# Side-chain swaps in an antibody Fv against a UK114-like ribonuclease

The target was a UK114-like ribonuclease from Malacalcyonacea. Its site consisted of loops mixing proline-containing stretches with charged side chains.

Target sequence: MLVSKFTDSKHGEWYGYLNEKGELTHRFKGGPFKGCFHVPPAGPYSQAIVADRTIYVAGQIGLDPKDSKFVGEDIQSQTRQCLNNIKSILEAGESSLEKVVKVTVYLADINDYNEMNKVYSEFFHVAKPARVALEVANLPKSARVEIDAIGMVGDVIMDNAQANL

Starting Fv: VH: EVQLVESGGGVVQPGRSLRLSCAASGFEFEYAEMHWVRQAPGRGLEWVAVIINYGGIKHYVDSVKGRFTISRDNSKNTLYLQMNSLRAEDTAVYFCASEKDADSNYLEYWGQGTLVTVSS VL: DIQMTQSPSSLSASVGDRVTITCRASQSIHKSLNWYQQKPGKAPNLLIFAAKNLHSGVPSRFSGSGSGTEFTLTISSLQPEDFAAYYCLQLSGSTATFGQGTRLEIK

The predicted pose of the binder on its target:
Amino acid sequence: MLVSKFTDSKHGEWYGYLNEKGELTHRFKGGPFKGCFHVPPAGPYSQAIVADRTIYVAGQIGLDPKDSKFVGEDIQSQTRQCLNNIKSILEAGESSLEKVVKVTVYLADINDYNEMNKVYSEFFHVAKPARVALEVANLPKSARVEIDAIGMVGDVIMDNAQANL
Amino acid sequence: EVQLVESGGGVVQPGRSLRLSCAASGFEFEYAEMHWVRQAPGRGLEWVAVIINYGGIKHYVDSVKGRFTISRDNSKNTLYLQMNSLRAEDTAVYFCASEKDADSNYLEYWGQGTLVTVSS
Amino acid sequence: DIQMTQSPSSLSASVGDRVTITCRASQSIHKSLNWYQQKPGKAPNLLIFAAKNLHSGVPSRFSGSGSGTEFTLTISSLQPEDFAAYYCLQLSGSTATFGQGTRLEIK
Repeated sequence: MLVSKFTDSKHGEWYGYLNEKGELTHRFKGGPFKGCFHVPPAGPYSQAIVADRTIYVAGQIGLDPKDSKFVGEDIQSQTRQCLNNIKSILEAGESSLEKVVKVTVYLADINDYNEMNKVYSEFFHVAKPARVALEVANLPKSARVEIDAIGMVGDVIMDNAQANL
Repeated sequence: EVQLVESGGGVVQPGRSLRLSCAASGFEFEYAEMHWVRQAPGRGLEWVAVIINYGGIKHYVDSVKGRFTISRDNSKNTLYLQMNSLRAEDTAVYFCASEKDADSNYLEYWGQGTLVTVSS
Repeated sequence: DIQMTQSPSSLSASVGDRVTITCRASQSIHKSLNWYQQKPGKAPNLLIFAAKNLHSGVPSRFSGSGSGTEFTLTISSLQPEDFAAYYCLQLSGSTATFGQGTRLEIK
């Protein structure tokens, strides 16, 4: 669990922390965050933190939240489950895929890029957040892909020029 | 120094029960995925069960499902295996093994094992 | 469930020989393959994780290779202390499967 900040009532920010089941156990005024409700934390960190209007989603790997097994050993199934896990966390934090502004994709093998990207495009065909993809030496649980995301909470106003780009 | 020390092994008749314990020290037990692995005399290693840190998710090899229960007490840094309805084929040295945490994907730490003998 | 087939089941060799042991998975496990050494009456010790990464303190004569379904452990020049049993382990997500093992004996 992590408690990062209190602010006075004038600024309205609260922080909170989550138990091992992703349930909110404490709420601090000013920017409460809701836990990841599908995958328990694997270590000393939160599944997501909401601060002001921004949600920061911890890196997700392709584990089924119900039993902590990989949904498959192939890059396509692992990417799909990563993105479903992120979607669930965002929705629990009152956000959505359409409100994501930044994504980082970590690949165990850069040769998986094209197949990863096909699945990624199914989730981000409308919203197209800023993104980086890179190869890393090893991923948790020997995953083939890990994905994190940063998004907005609450109402987002879309400019017509941005929506048409 | 990391240590895993198993206890609770012994000789029992078929159909009886035993509870194994594994006392852990020298690492962050609460973040570790803990495993039981067994080895019948003169045979290879067989994975038996895992318990994931918080959340109580458990998995078992098919041959022990419904008979064995893995559990842990993080306040005592102790892993347990409750073995019910024991059979002769359960005779083995039982090892406690640890992943460092849920992010690692290998059994890094091992105990020296405790012998369970199931015979009439 | 993933099946691991390890070969050979036993092997005789002399000090200084180069030895190769193979594991095959029933379906792709990418790099989720670990190698262990076990001496008689002792617990296993980790040699290689994630197919090719040498665990801390393991001599450089040990190496691992492979991805997908086929993996090898190589000992480039056998030493007297290397005569032992060797096992591959698939550990993917939270479940695990060992190969049947290879007994490496002195000729």

All structures and effects were computed, and none was measured in the laboratory. Each round modified the reference, meaning the best design so far. Antibody residues are numbered sequentially along each chain and labelled heavy or light; unlabelled residues belong to the target.

## Round 1: valine in place of heavy Tyr54, aspartate in place of light Ser92

Heavy Tyr54 lay against Glu20, and light Ser92 hydrogen-bonded to Glu73. Computed binding stayed about level, and the starting design remained the reference. Heavy Val54 made no lasting contact, while light Asp92 met Lys69 and formed a backbone hydrogen bond with Phe70. Gains and losses may have cancelled.

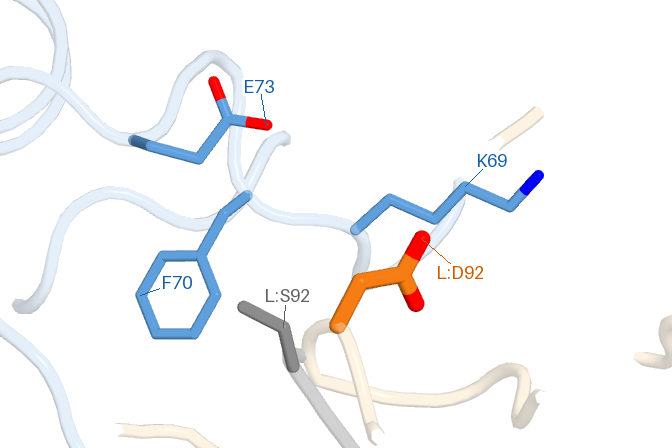
Aspartate (orange) in place of light Ser92 (gray), with target Lys69, Phe70 and Glu73 (blue). Throughout, dashed lines are the polar contacts of just the one model drawn; the text goes by what most predictions agree on, which may be fewer bonds.

## Round 2: lysine in place of heavy His59, glutamate in place of heavy Asp103

Heavy His59 hydrogen-bonded to the Asp67 backbone and touched Lys69; heavy Asp103 touched Pro140 and paired backbones with Lys141. The swaps were predicted to weaken binding greatly and were dropped. No reliable complex emerged, though repulsion between the new lysine and Lys69 was one possible cause.

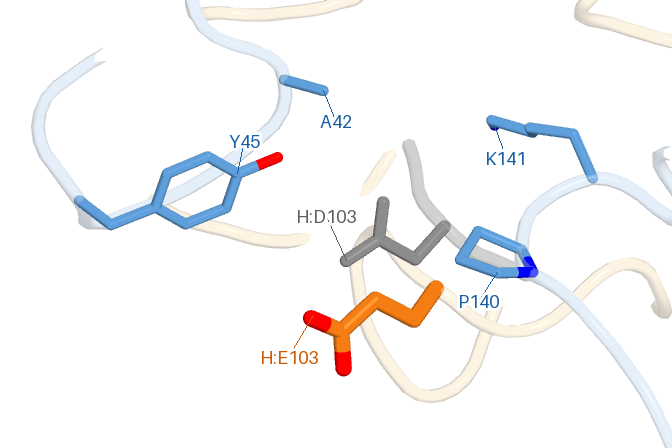
Glutamate in place of heavy Asp103, with target Pro140 and Lys141.

## Round 3: glutamate in place of heavy Ala102, tyrosine in place of light His30

Heavy Ala102 contacted Ala42, and light His30 rested on Arg144. The modelled interface improved, making this design the reference. Heavy Glu102 extended along Ala42, Gly43 and Pro44, while light Tyr30 covered Ala108 as well as Arg144. Either larger side chain could have helped by burying more surface.

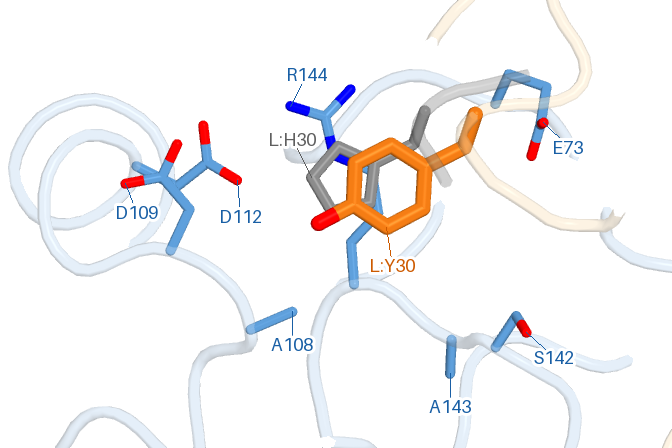
Tyrosine in place of light His30, with target Ala108 and Arg144.

## Round 4: tyrosine in place of heavy Ile57, valine in place of light Ser94

Heavy Ile57 sat against Lys66, Asp67 and Ser68, and light Ser94 hydrogen-bonded to Ser68. Computed binding fell sharply, so the reference stood. The Fv could not be placed with confidence; the ring may have crowded this loop, or the serine hydroxyl may have been missed.

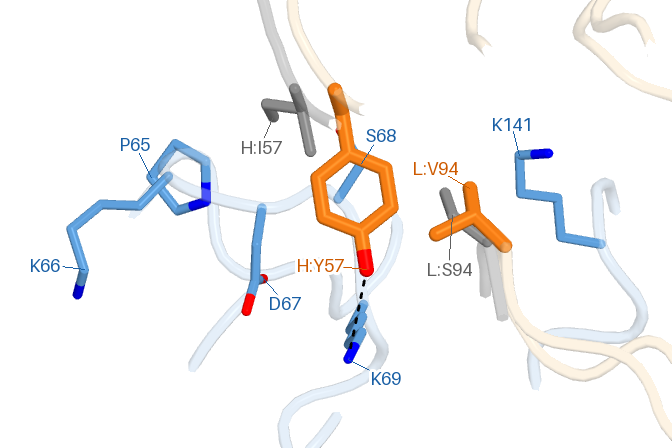
Tyrosine in place of heavy Ile57 and valine in place of light Ser94, with target Lys66, Asp67 and Ser68.

## Round 5: phenylalanine in place of heavy Tyr54, serine in place of heavy Asp103, leucine in place of light Thr95

The outgoing residues touched Pro41, Pro140 and Lys69, respectively. Predicted binding was essentially unchanged, and the swaps were not kept. Heavy Phe54 shifted to Ala42 and Gly43, and light Leu95 stayed on Lys69. Heavy Ser103 preserved the Pro140 contact and Lys141 backbone bond, suggesting that neither required a carboxylate.

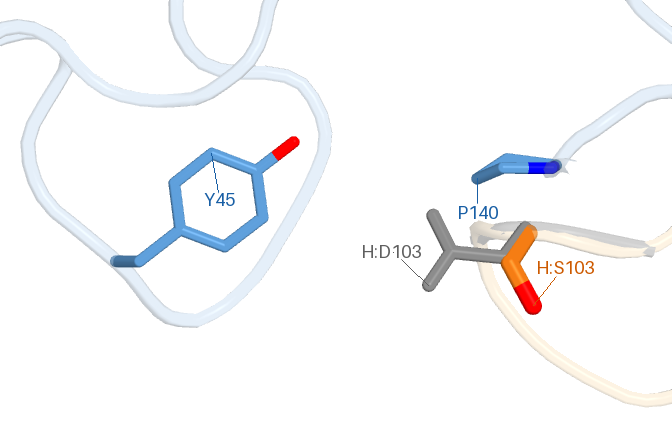
Serine in place of heavy Asp103, with target Tyr45 and Pro140.

## Round 6: leucine in place of heavy Asn53, glutamine in place of light Ser32

Heavy Asn53 hydrogen-bonded to the Ala42 backbone, while light Ser32 grazed Lys141 and Ser142. This variant was expected to be a much weaker binder and was discarded. Its binding geometry was unresolved, but leucine's side chain cannot hydrogen-bond, and glutamine may have lacked room.

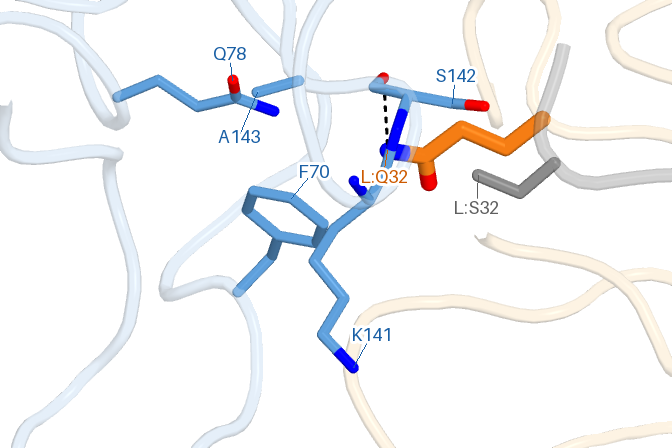
Glutamine in place of light Ser32, with target Lys141 and Ser142.

## Round 7: glutamine in place of heavy Glu99, tyrosine in place of light Asn53

Heavy Glu99 formed a salt bridge with Lys141, and light Asn53 only brushed Asn138. The pair was predicted to destabilize the complex severely and was set aside. Without a dependable structure, the effects of lost charge and added bulk could not be told apart.

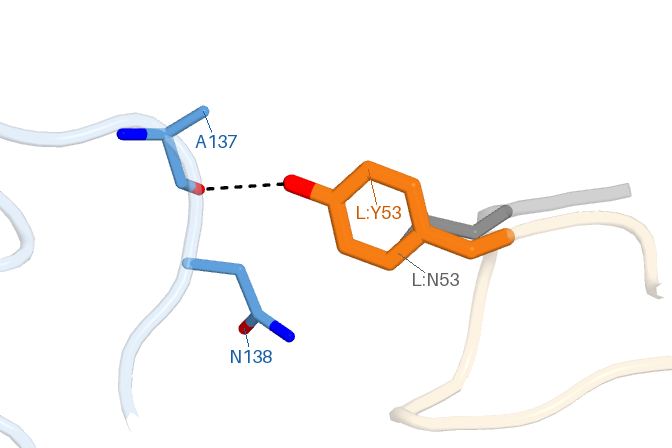
Tyrosine in place of light Asn53, with target Ala137 and Asn138.

## Round 8: phenylalanine in place of heavy Asp103, tryptophan in place of heavy Ser104, phenylalanine in place of light Ile29

Both heavy residues made backbone hydrogen bonds to Lys141, heavy Asp103 also touched Pro140, and light Ile29 skimmed Glu73. Computed binding went up, and all three swaps entered the reference.

Heavy Phe103 spread over Asn138, Leu139 and Pro140 while keeping its backbone bond. Heavy Trp104 met Asn138, light Phe29 leaned on Glu73, and light Lys31 gained a hydrogen bond to Asn138. The broader aromatic coverage probably outweighed the hydrogen bonds that heavy Asn105 lost with Lys141 and Ser142.

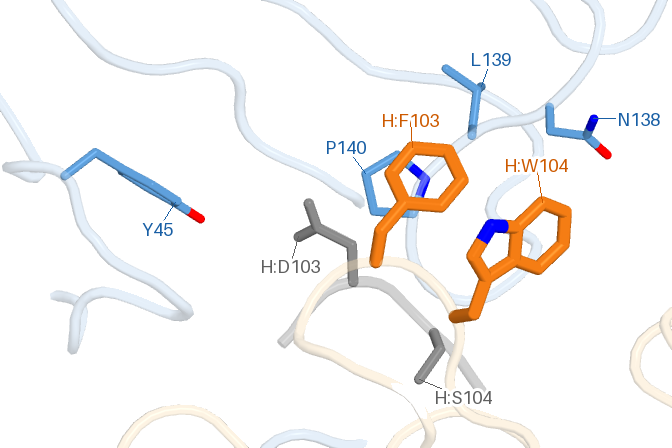
Phenylalanine in place of heavy Asp103 and tryptophan in place of heavy Ser104, with target Asn138, Leu139 and Pro140.

## Round 9: threonine in place of heavy Glu99, alanine in place of light Gly93, glycine in place of light Ala96

Heavy Glu99 still paired with Lys141, light Gly93 faintly contacted Leu63, Ser68, Lys69 and Phe70, and light Ala96 had no steady partner. Together the swaps were predicted to strengthen binding and were carried forward. Light Ala93 settled against Phe70, plausibly filling a small hydrophobic gap, while the other new residues made no persistent contact. The salt bridge was thus dispensable here, so its loss alone may not explain round 7.

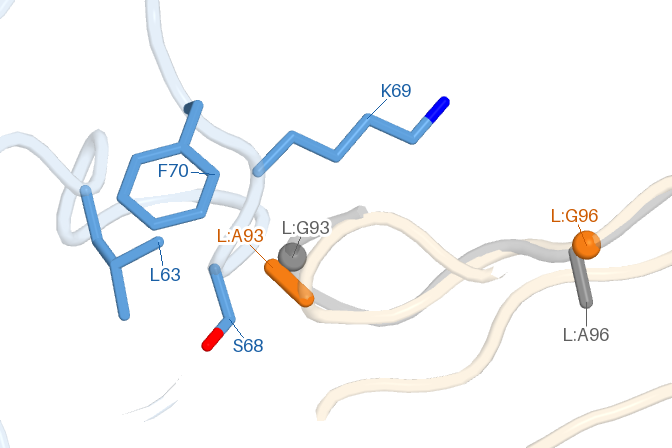
Alanine in place of light Gly93 and glycine in place of light Ala96, with target Leu63 and Phe70.

## Round 10: tyrosine in place of heavy Gly55, isoleucine in place of heavy Phe103

Heavy Gly55 just reached Pro40, and heavy Phe103 spanned Asn138 to Pro140. The modelled interface deteriorated, and the reference was retained. Heavy Tyr55 engaged Pro40 and Pro41, but heavy Ile103 lost Asn138 and Leu139, suggesting that hydrophobicity without the ring's reach was insufficient.

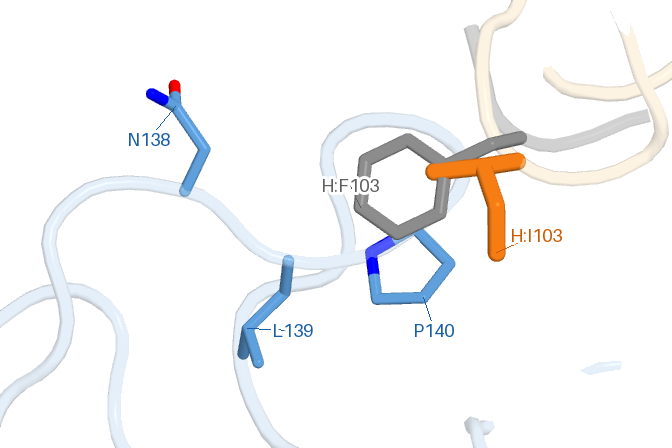
Isoleucine in place of heavy Phe103, with target Asn138, Leu139 and Pro140.

## Round 11: histidine in place of heavy Tyr31, tryptophan in place of light Tyr30

Heavy Tyr31 covered Gly43 and Pro44; light Tyr30 covered Ala108 and Arg144. With computed binding about the same, neither swap was adopted. Heavy His31 kept only Pro44, and light Trp30 traded Ala108 for Asp109. Both positions appeared to tolerate other rings.

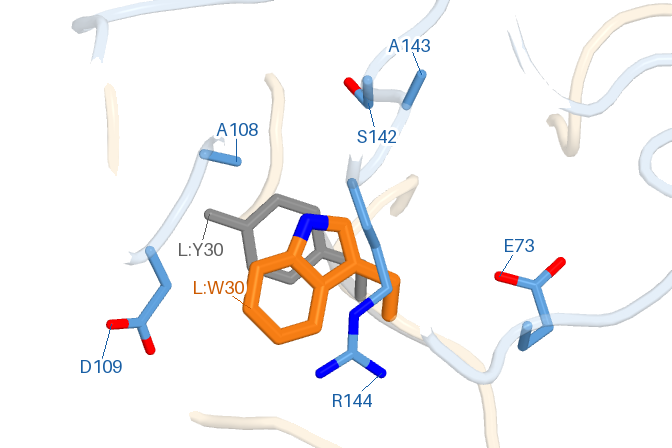
Tryptophan in place of light Tyr30, with target Ala108, Asp109 and Arg144.

## Round 12: proline in place of heavy Glu102, aspartate in place of heavy Phe103, serine in place of light Tyr30

Heavy Glu102 lined Ala42 to Pro44, heavy Phe103 lay across Asn138 to Pro140, and light Tyr30 met Ala108 and Arg144. A weaker binder was expected, and the reference held. The smaller replacements packed only against Ala42, Pro140 and Arg144, respectively. Backbone bonds to Lys141 survived, pointing to reduced packing as the likely cost.

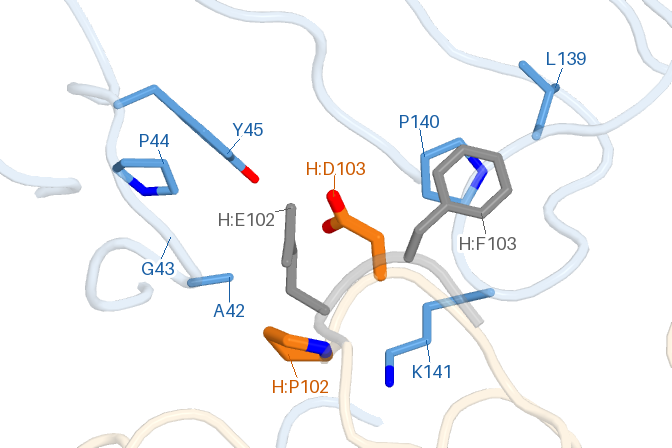
Proline in place of heavy Glu102 and aspartate in place of heavy Phe103, with target Ala42, Pro140 and Lys141.

## Round 13: alanine in place of heavy Glu108, methionine in place of light Leu91

Neither original residue contacted the target consistently. The swaps were predicted to stabilize the complex and joined the reference. Their replacements also lacked steady contacts, and some interactions elsewhere disappeared, so the contacts did not explain the gain.

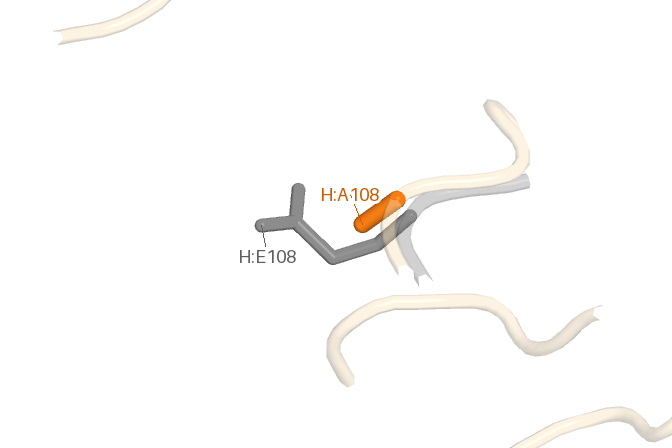
Alanine in place of heavy Glu108, with no target residue near enough to show.

## Round 14: aspartate in place of heavy Phe103, lysine in place of light Ala93

Heavy Phe103 covered Asn138 to Pro140, and light Ala93 abutted Phe70. Computed binding dropped steeply, and both swaps were rejected. No trustworthy arrangement was found. The same aspartate had accompanied a smaller decline in round 12, so a long, charged lysine beside Phe70 may have compounded the loss of the ring.

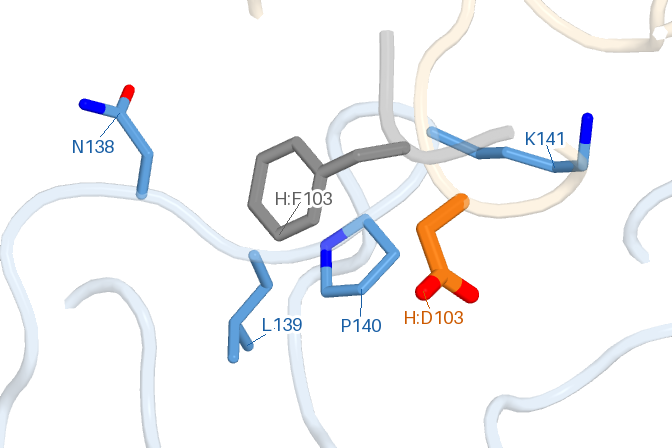
Aspartate in place of heavy Phe103, with target Asn138 to Lys141.

## What the predictions favored

The best design came from round 13 and also carried the swaps of rounds 3, 8 and 9. It was expected to be a far stronger binder than the starting Fv.

Final Fv: VH: EVQLVESGGGVVQPGRSLRLSCAASGFEFEYAEMHWVRQAPGRGLEWVAVIINYGGIKHYVDSVKGRFTISRDNSKNTLYLQMNSLRAEDTAVYFCASTKDEFWNYLAYWGQGTLVTVSS VL: DIQMTQSPSSLSASVGDRVTITCRASQSFYKSLNWYQQKPGKAPNLLIFAAKNLHSGVPSRFSGSGSGTEFTLTISSLQPEDFAAYYCLQMSASTGTFGQGTRLEIK

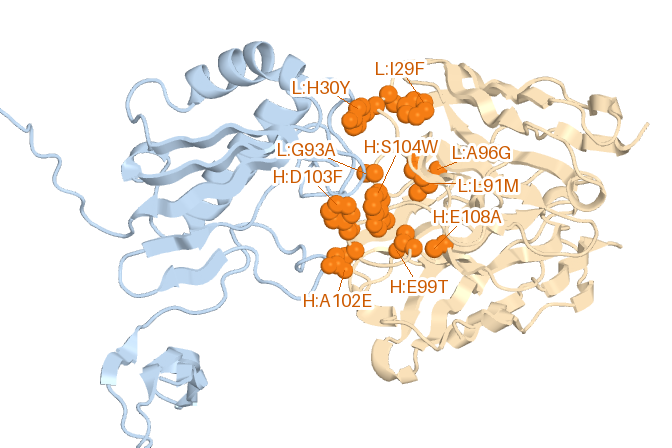
The final complex, with the target pale blue, the Fv pale orange and changed side chains as orange spheres.

The predictions favored broad aromatic coverage, although swaps were always tested in groups: heavy Phe103 and heavy Trp104 over the Asn138 to Pro140 stretch, light Phe29 at Glu73, and rings at light 30 and heavy 31 against Arg144 and Pro44. They also favored heavy Glu102 along Ala42 and Gly43, and a compact alanine at light 93 against Phe70.

The retained polar contacts were heavy Glu33's salt bridge to Lys141, backbone bonds to that lysine, and hydrogen bonds from heavy Asn53, heavy His59 and light Lys31. The models argued against giving up the ring at heavy 103 and, less certainly, against lysine near Lys69 and Phe70, extra bulk at heavy 57, light 32 or light 53, and nonpolar replacements at heavy 53 or light 94.